# A nanobody against a helical face of ribose-5-phosphate isomerase

A helical protein surface that mixes nonpolar side chains with charges and amides poses a chemical problem: a binder must cover the nonpolar parts while leaving each polar group either water or a partner. Here that surface belongs to ribose-5-phosphate isomerase from the Parcubacteria group, and the binder is a nanobody. All structures and binding outcomes are computed, and none has been checked by experiment.

Target sequence: MIIYIGADHKGFNLKEQIKKYLDQSGYSVLDMGNASKDESDNYPAFAKAVVHEVQGDTANRRGILMCGSGAGMCITANKFAGIRASIAFSPDHASAIKQEDDVNVLCLAADYLEPEQAKKIIAIWMQTSFDEEQRHKDRIEQIRQMEVELGLWK

Starting nanobody: QVQLVESGGGLVQAGGSLRLSCAASGSIFRILAMGWYRQAPGKQRELVAVIVSGVDKIYADSVEGRSTISSDNAKNTVYLQLSSLKPEDTAVYYCNAFARTRSSGGRWYDYWGQGTQVTVSS

The two are predicted to dock like this:
Amino acid sequence: MIIYIGADHKGFNLKEQIKKYLDQSGYSVLDMGNASKDESDNYPAFAKAVVHEVQGDTANRRGILMCGSGAGMCITANKFAGIRASIAFSPDHASAIKQEDDVNVLCLAADYLEPEQAKKIIAIWMQTSFDEEQRHKDRIEQIRQMEVELGLWK
Amino acid sequence: QVQLVESGGGLVQAGGSLRLSCAASGSIFRILAMGWYRQAPGKQRELVAVIVSGVDKIYADSVEGRSTISSDNAKNTVYLQLSSLKPEDTAVYYCNAFARTRSSGGRWYDYWGQGTQVTVSS
Repeated sequence: MIIYIGADHKGFNLKEQIKKYLDQSGYSVLDMGNASKDESDNYPAFAKAVVHEVQGDTANRRGILMCGSGAGMCITANKFAGIRASIAFSPDHASAIKQEDDVNVLCLAADYLEPEQAKKIIAIWMQTSFDEEQRHKDRIEQIRQMEVELGLWK
Repeated sequence: QVQLVESGGGLVQAGGSLRLSCAASGSIFRILAMGWYRQAPGKQRELVAVIVSGVDKIYADSVEGRSTISSDNAKNTVYLQLSSLKPEDTAVYYCNAFARTRSSGGRWYDYWGQGTQVTVSS
């Protein structure tokens, strides 16, 4: 399992704390940027860098994206085929989106989360399994078919 | 239903240590996370330490380096050892478990203990 992380300037401090936590917890973590806090940077470039890696092996790769509200990162990530990105606000929410929708990219709102809350959200998400319920599998397959119909798989 | 019973609170001198324990009981199918939060008078409840899946440990910055969280999964019990105690550690300490019960329909819920008072005298 490899975790790819990315943040814009608003998420930068949170990303550095999350990177430290994940490293100390024994996860394989790759920081896709920004490497320094740059108030003029743009979150779509970091979202793209992360999700391109996750897209290459959604079974063994995960993404964590951080910006102010989490919304911009989530919107950008979901433009890429095979990516199921979601914001998570709480441990309960993190477990639900994994159990039901097999979320493979987590988007965190740096303006609204304390670092310890974000770490717990990530840990719960990483340790929760997709529930394999047929209804949930059918929904994921419908999404994949829509991506095929839209020509998003190359 | 899940019940959380805390023990180990009380009055401690600054520079001392404490060991809190919390046992979860009831119709538990699986516990994914257990830990400790605290609330000082006039402040919001804050995370102190959490252990997820018995291996992933999260500590608040204010206790990092002087705290150890551990679990006995067979007993559904979590422990917090906190040393070098400061007056700022005075709070009600709450046990938390993120768990599924046998009746929860596959859903995970937060459960809370009633809290144990820790007072650190200067």

Numbering runs sequentially along each chain, not by an antibody scheme. Each trial is compared with the parent sequence, the best design up to that point.

## CDR3 and the helices beneath it

Trial 1 makes W108Y in the nanobody's CDR3, where the tryptophan rests on target S95. Predicted affinity rises, and the change is kept. The tyrosine lies against target Q99 instead, and its smaller, more polar ring may suit this polar stretch of helix.

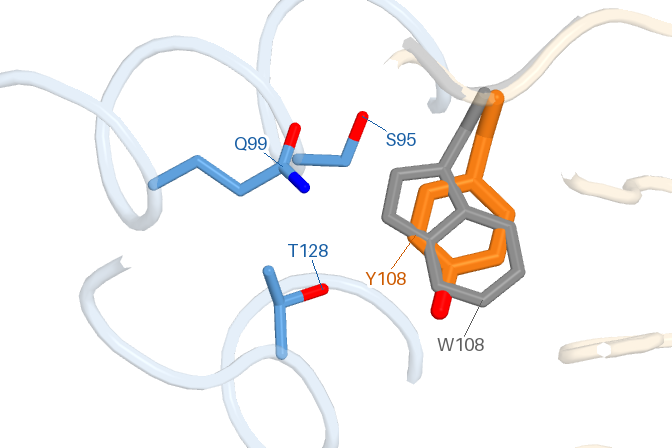
W108Y near target S95, Q99 and T128, with the old side chain gray, the new one orange and target residues blue. Each close-up shows one of several predicted models, with close polar atoms joined by dashes; the text goes by what most predictions agree on, which may be fewer bonds.

Trial 2 makes F98L, at a CDR3 ring that touches target P91, D92, S95 and I124. The variant comes out ahead in the prediction, so the parent sequence now carries W108Y+F98L. Leucine holds on to P91, D92 and I124, while binder Y108 picks up S95. Farther off, binder L47 meets target K120 and binder D56 hydrogen-bonds to target Y21, suggesting that the smaller side chain lets the whole face settle differently.

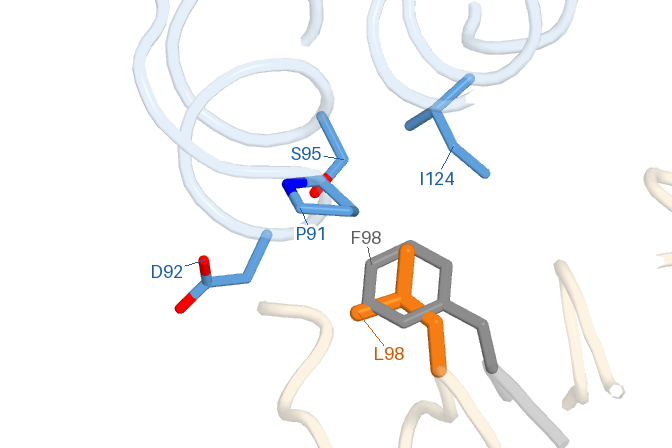
F98L beside target P91, D92, S95 and I124.

In trial 3, N96Y replaces a CDR3 asparagine that hydrogen-bonds to target K120. Predicted affinity falls sharply, and the nanobody has no reliable modelled placement. A bulky ring probably cannot fit where the short amide meets the lysine.

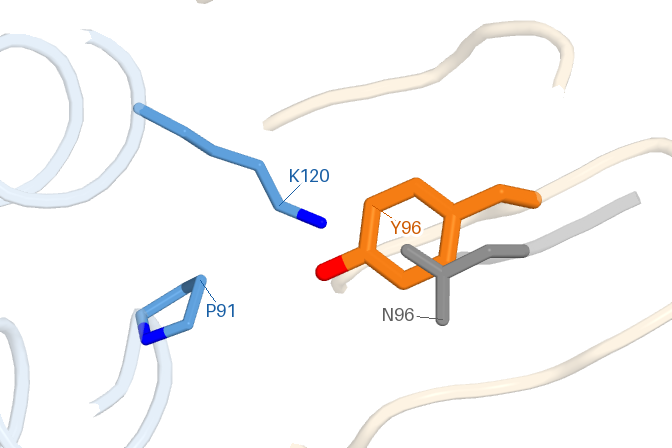
N96Y with target P91 and K120.

## CDR1 and the exposed part of CDR3

Trial 4 tests L32H in CDR1, where leucine sits against target I124. The predicted effect is strongly negative. Histidine touches I124 and Q127 and hydrogen-bonds to target T128, but binder V52 and S53 lose contact with Q127. The new bond apparently cannot pay for a more polar partner at I124 and disturbed packing next door.

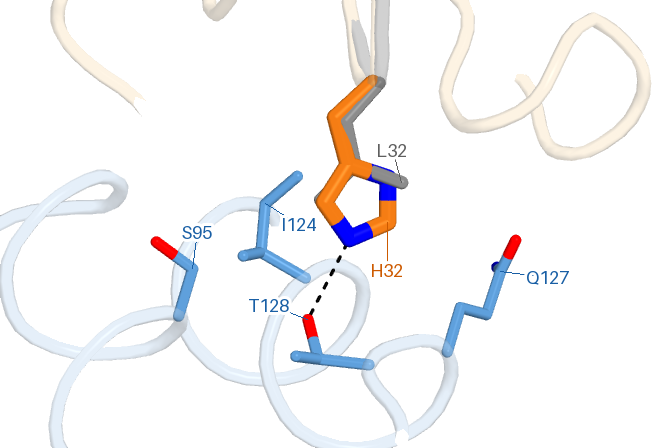
L32H among target S95, I124, Q127 and T128.

Trial 5 makes S103R, at a CDR3 serine with no lasting target contact. Predicted binding is essentially unchanged, and the parent sequence keeps serine. Arginine finds no steady partner either, presumably because it faces solvent.

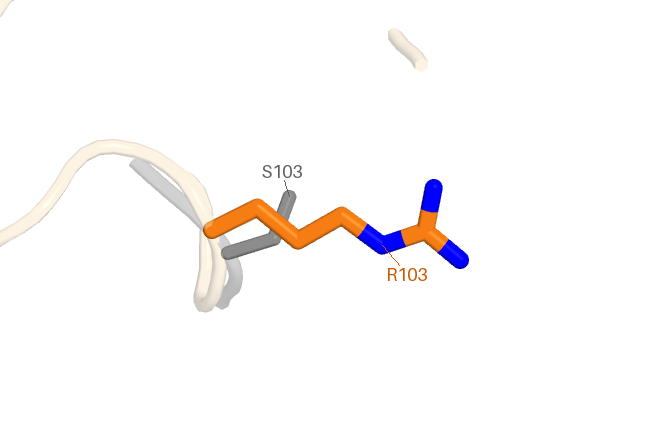
S103R, with no target residue near enough to draw.

Trial 6 combines L32M+A33L in CDR1, where L32 leans on target I124 and A33 only grazes it. Predicted binding is greatly reduced. Methionine still meets I124 and L33 brushes target K120, but binder L47 and V50 leave K120, and V52 leaves target Q127. New polar links, from binder D56 to Q127 and from binder R107 and Y108 to target D92, do not compensate. Added bulk may shift the binder, though neither change can be blamed separately.

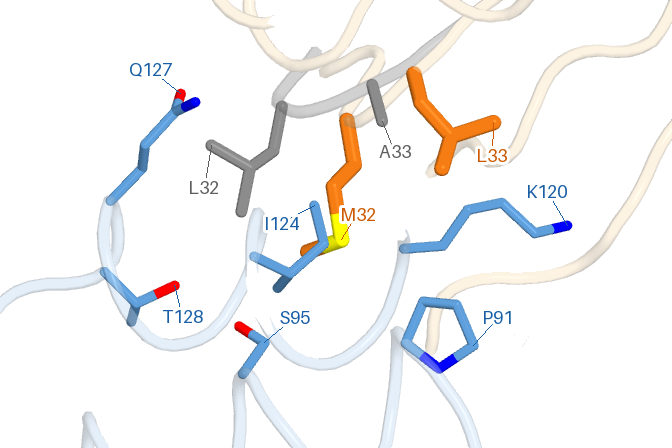
L32M+A33L with surrounding target residues, including K120, I124 and Q127.

## CDR2 and the other loops across the site

Trial 7 pairs S53H+D110R. S53 in CDR2 touches target Q127, while D110 in CDR3 lies near the like-charged target D92. The pair comes out far behind in the prediction, with no dependable binding geometry. Reversing the charge looks attractive on paper, but target K120 is also nearby and might repel arginine. The histidine could equally be responsible.

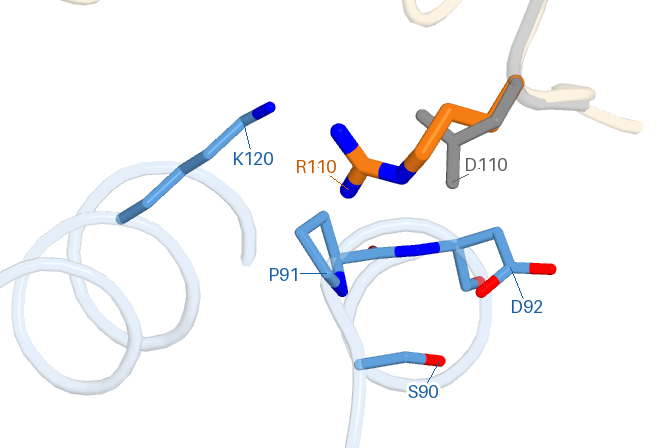
D110R, with the variant laid onto the earlier design's pose, near target S90, P91, D92 and K120.

Trial 8 makes V50I+S53D, at CDR2 residues that contact target K120 and Q127 respectively. Predicted affinity drops steeply. Both new side chains keep those partners, binder L47 loses K120, and binder D56 moves its hydrogen bond from target Y21 to Q127. These small shifts do not explain so large a loss, although partly burying a new carboxylate could be costly.

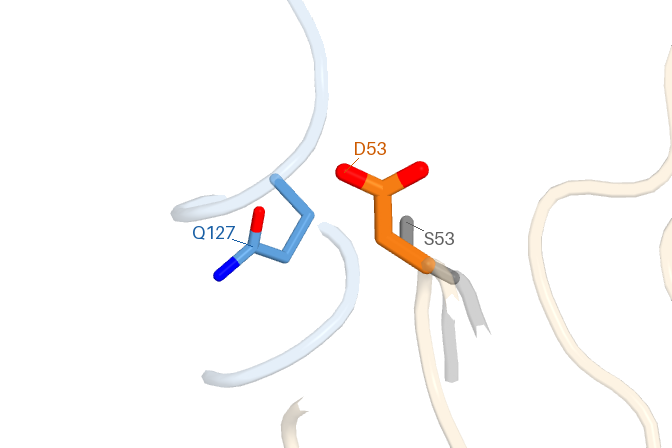
S53D beside target Q127.

In trial 9, L32K+Y108P alters the CDR1 leucine on target I124 and the CDR3 tyrosine on target S95 and Q99. The predicted effect is large and negative. Lysine gives up I124 for a hydrogen bond to target T128, proline retains only S95, and binder V52 and S53 come away from target Q127. The pattern recalls L32H, but proline may also distort CDR3.

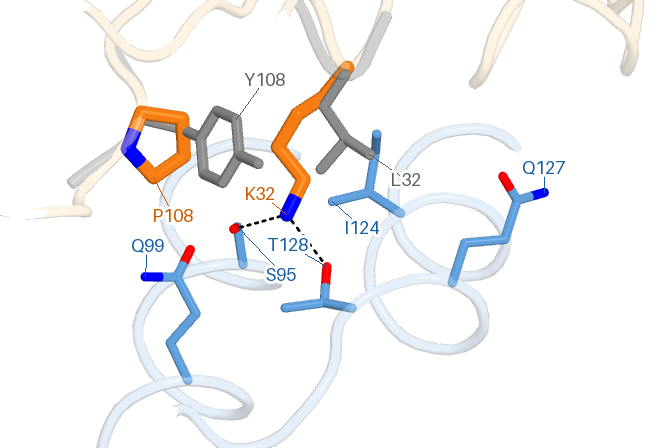
L32K+Y108P with target S95, Q99, I124, Q127 and T128.

Trial 10 makes I58T+L98R. I58 in CDR2 nestles among target Y21, K119 and K120, and L98 covers target P91, D92 and I124. Predicted binding is much reduced, and no convincing complex emerges. Both changes put polar groups where hydrocarbon was packed, so either could account for the result.

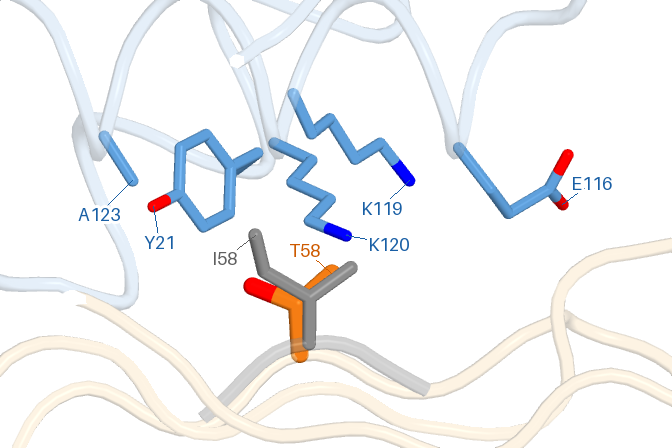
I58T, with the variant laid onto the earlier design's pose, near target Y21, E116, K119, K120 and A123.

## Along CDR2 and CDR3

Trial 11 tests K57T, at a CDR2 lysine that only skims target Y21. Predicted affinity holds about level, and the change is not carried forward. Threonine makes equally little contact, so this side chain seems to contribute little.

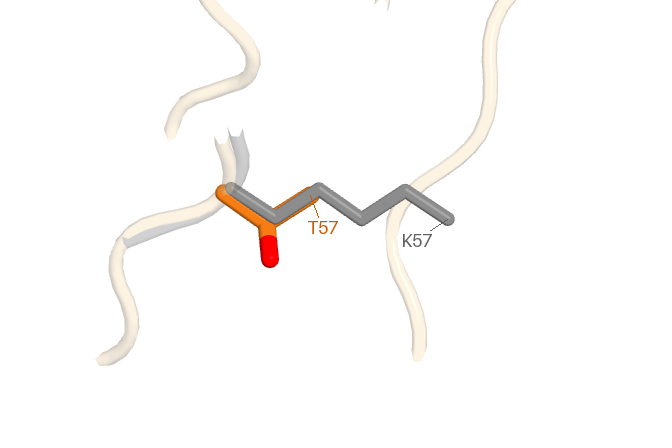
K57T, with no target residue within drawing range.

Trial 12 makes S104R in CDR3, where serine has no steady partner on the target. The predicted effect is roughly neutral, leaving the parent sequence as it is. Arginine also stays clear of the target, consistent with an exposed stretch of loop.

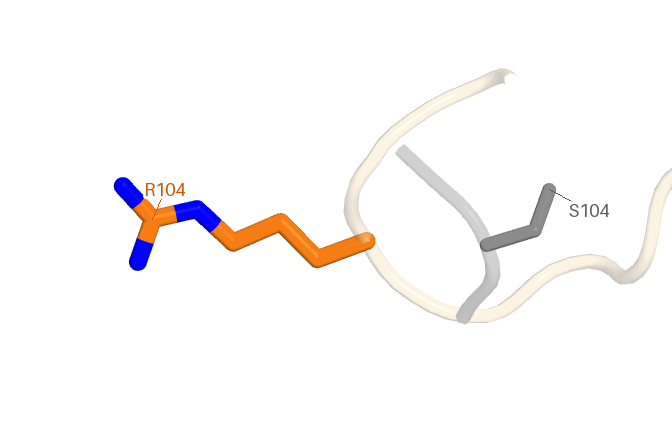
S104R, with the old binder laid onto the new pose and no target residue close enough to show.

In trial 13, L98M replaces the leucine lying on target P91, D92 and I124. The prediction puts the two about even, and leucine stays. Methionine reaches the same residues, although the neighbouring contacts gained in trial 2 disappear and binder D56 bonds to target Q127. Those extra contacts may therefore matter less than having a nonpolar, nonaromatic side chain here.

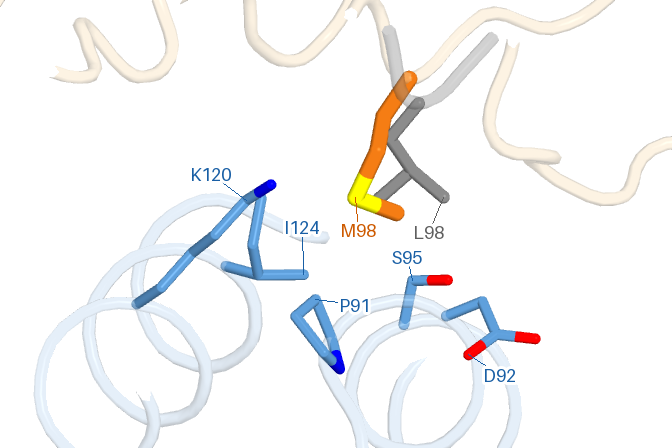
L98M among target P91, D92, S95, K120 and I124.

Trial 14 combines Y108L+D110Y in CDR3, replacing the tyrosine on target S95 and Q99 and the aspartate near target D92. Predicted affinity falls a long way, and the binder's position becomes uncertain. As in trial 7, D110 is removed alongside another change, so a role in shaping the loop is possible but unproven.

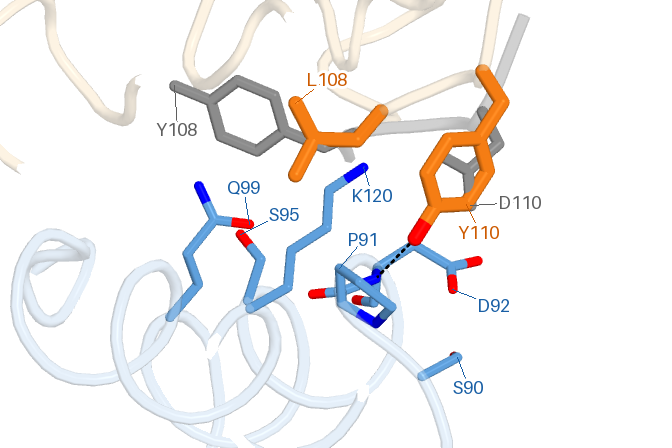
Y108L+D110Y with nearby target residues, including D92, S95, Q99 and K120.

## CDR1 and CDR2 on the target's C-terminal helix

Trial 15 makes L32G, at the CDR1 contact with target I124. This variant lands far behind in the prediction. Glycine scarcely reaches I124, binder V52 and S53 lose target Q127, and binder L47 loses target K120. Leucine probably both covers I124 and helps seat CDR2.

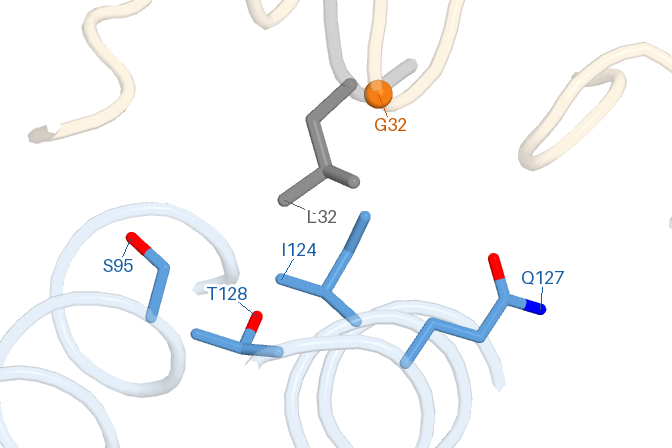
L32G near target S95, I124, Q127 and T128.

Trial 16 makes D56L+K57T in CDR2, where D56 hydrogen-bonds to target Y21 and K57 lightly brushes it. Predicted binding is improved, and both changes are kept. Leucine lies across target Y27, A123 and Q127, and the backbone of T57 takes over the bond to Y21, while binder L47 loses target K120. Since K57T alone is neutral, the gain likely comes from leucine covering a largely nonpolar patch, though threonine may assist in this setting.

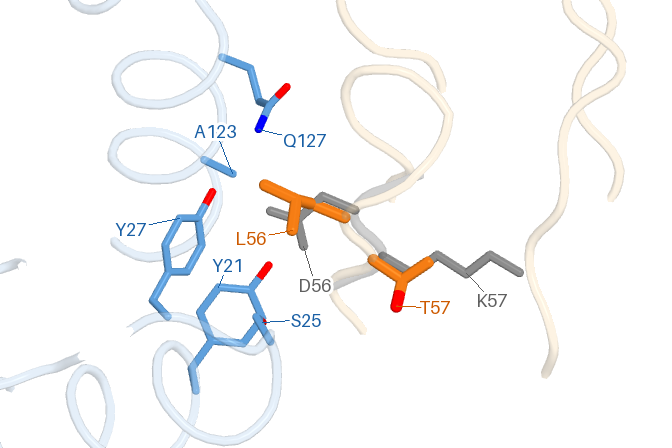
D56L+K57T with target Y21, S25, Y27, A123 and Q127.

## The interface as a whole

The best design carries D56L+K57T+F98L+W108Y. It comes out far ahead of the starting nanobody in the prediction, with a confidently modelled interface.

Final nanobody: QVQLVESGGGLVQAGGSLRLSCAASGSIFRILAMGWYRQAPGKQRELVAVIVSGVLTIYADSVEGRSTISSDNAKNTVYLQLSSLKPEDTAVYYCNALARTRSSGGRYYDYWGQGTQVTVSS

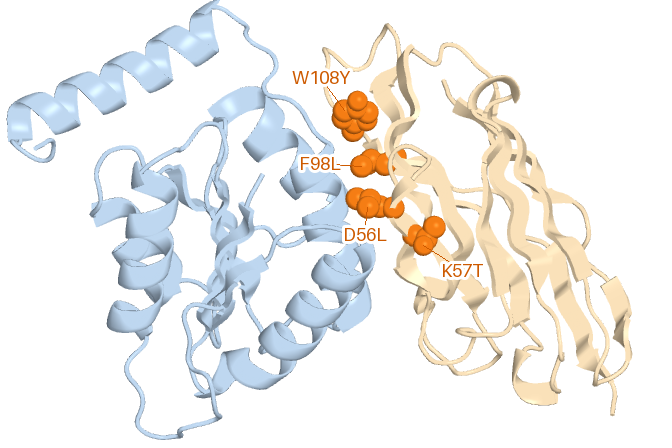
The whole final complex, with the target pale blue, the binder pale orange and side chains that differ from the start as orange spheres.

The predictions favor medium-sized nonpolar side chains over the target's nonpolar patches: binder L32 on I124, L56 on Y27 and A123, and leucine or methionine at 98 between P91 and I124. Binder V50, V52 and I58 complete that surface, although none is tested alone. Polar target residues have suitable partners too, with binder Y37 and N96 hydrogen-bonding to K120, S53 bonding to Q127, and tyrosine preferred to tryptophan at 108 beside S95 and Q99.

The predictions argue against glycine or a polar residue at binder position 32 and a large ring at 96. Paired changes also suggest caution at 33, 53 and 110, while arginine at 103 or 104 offers no evident gain. They favor close nonpolar packing with the existing polar partners preserved, and a new hydrogen bond or salt bridge does not appear to make up for disturbing that fit.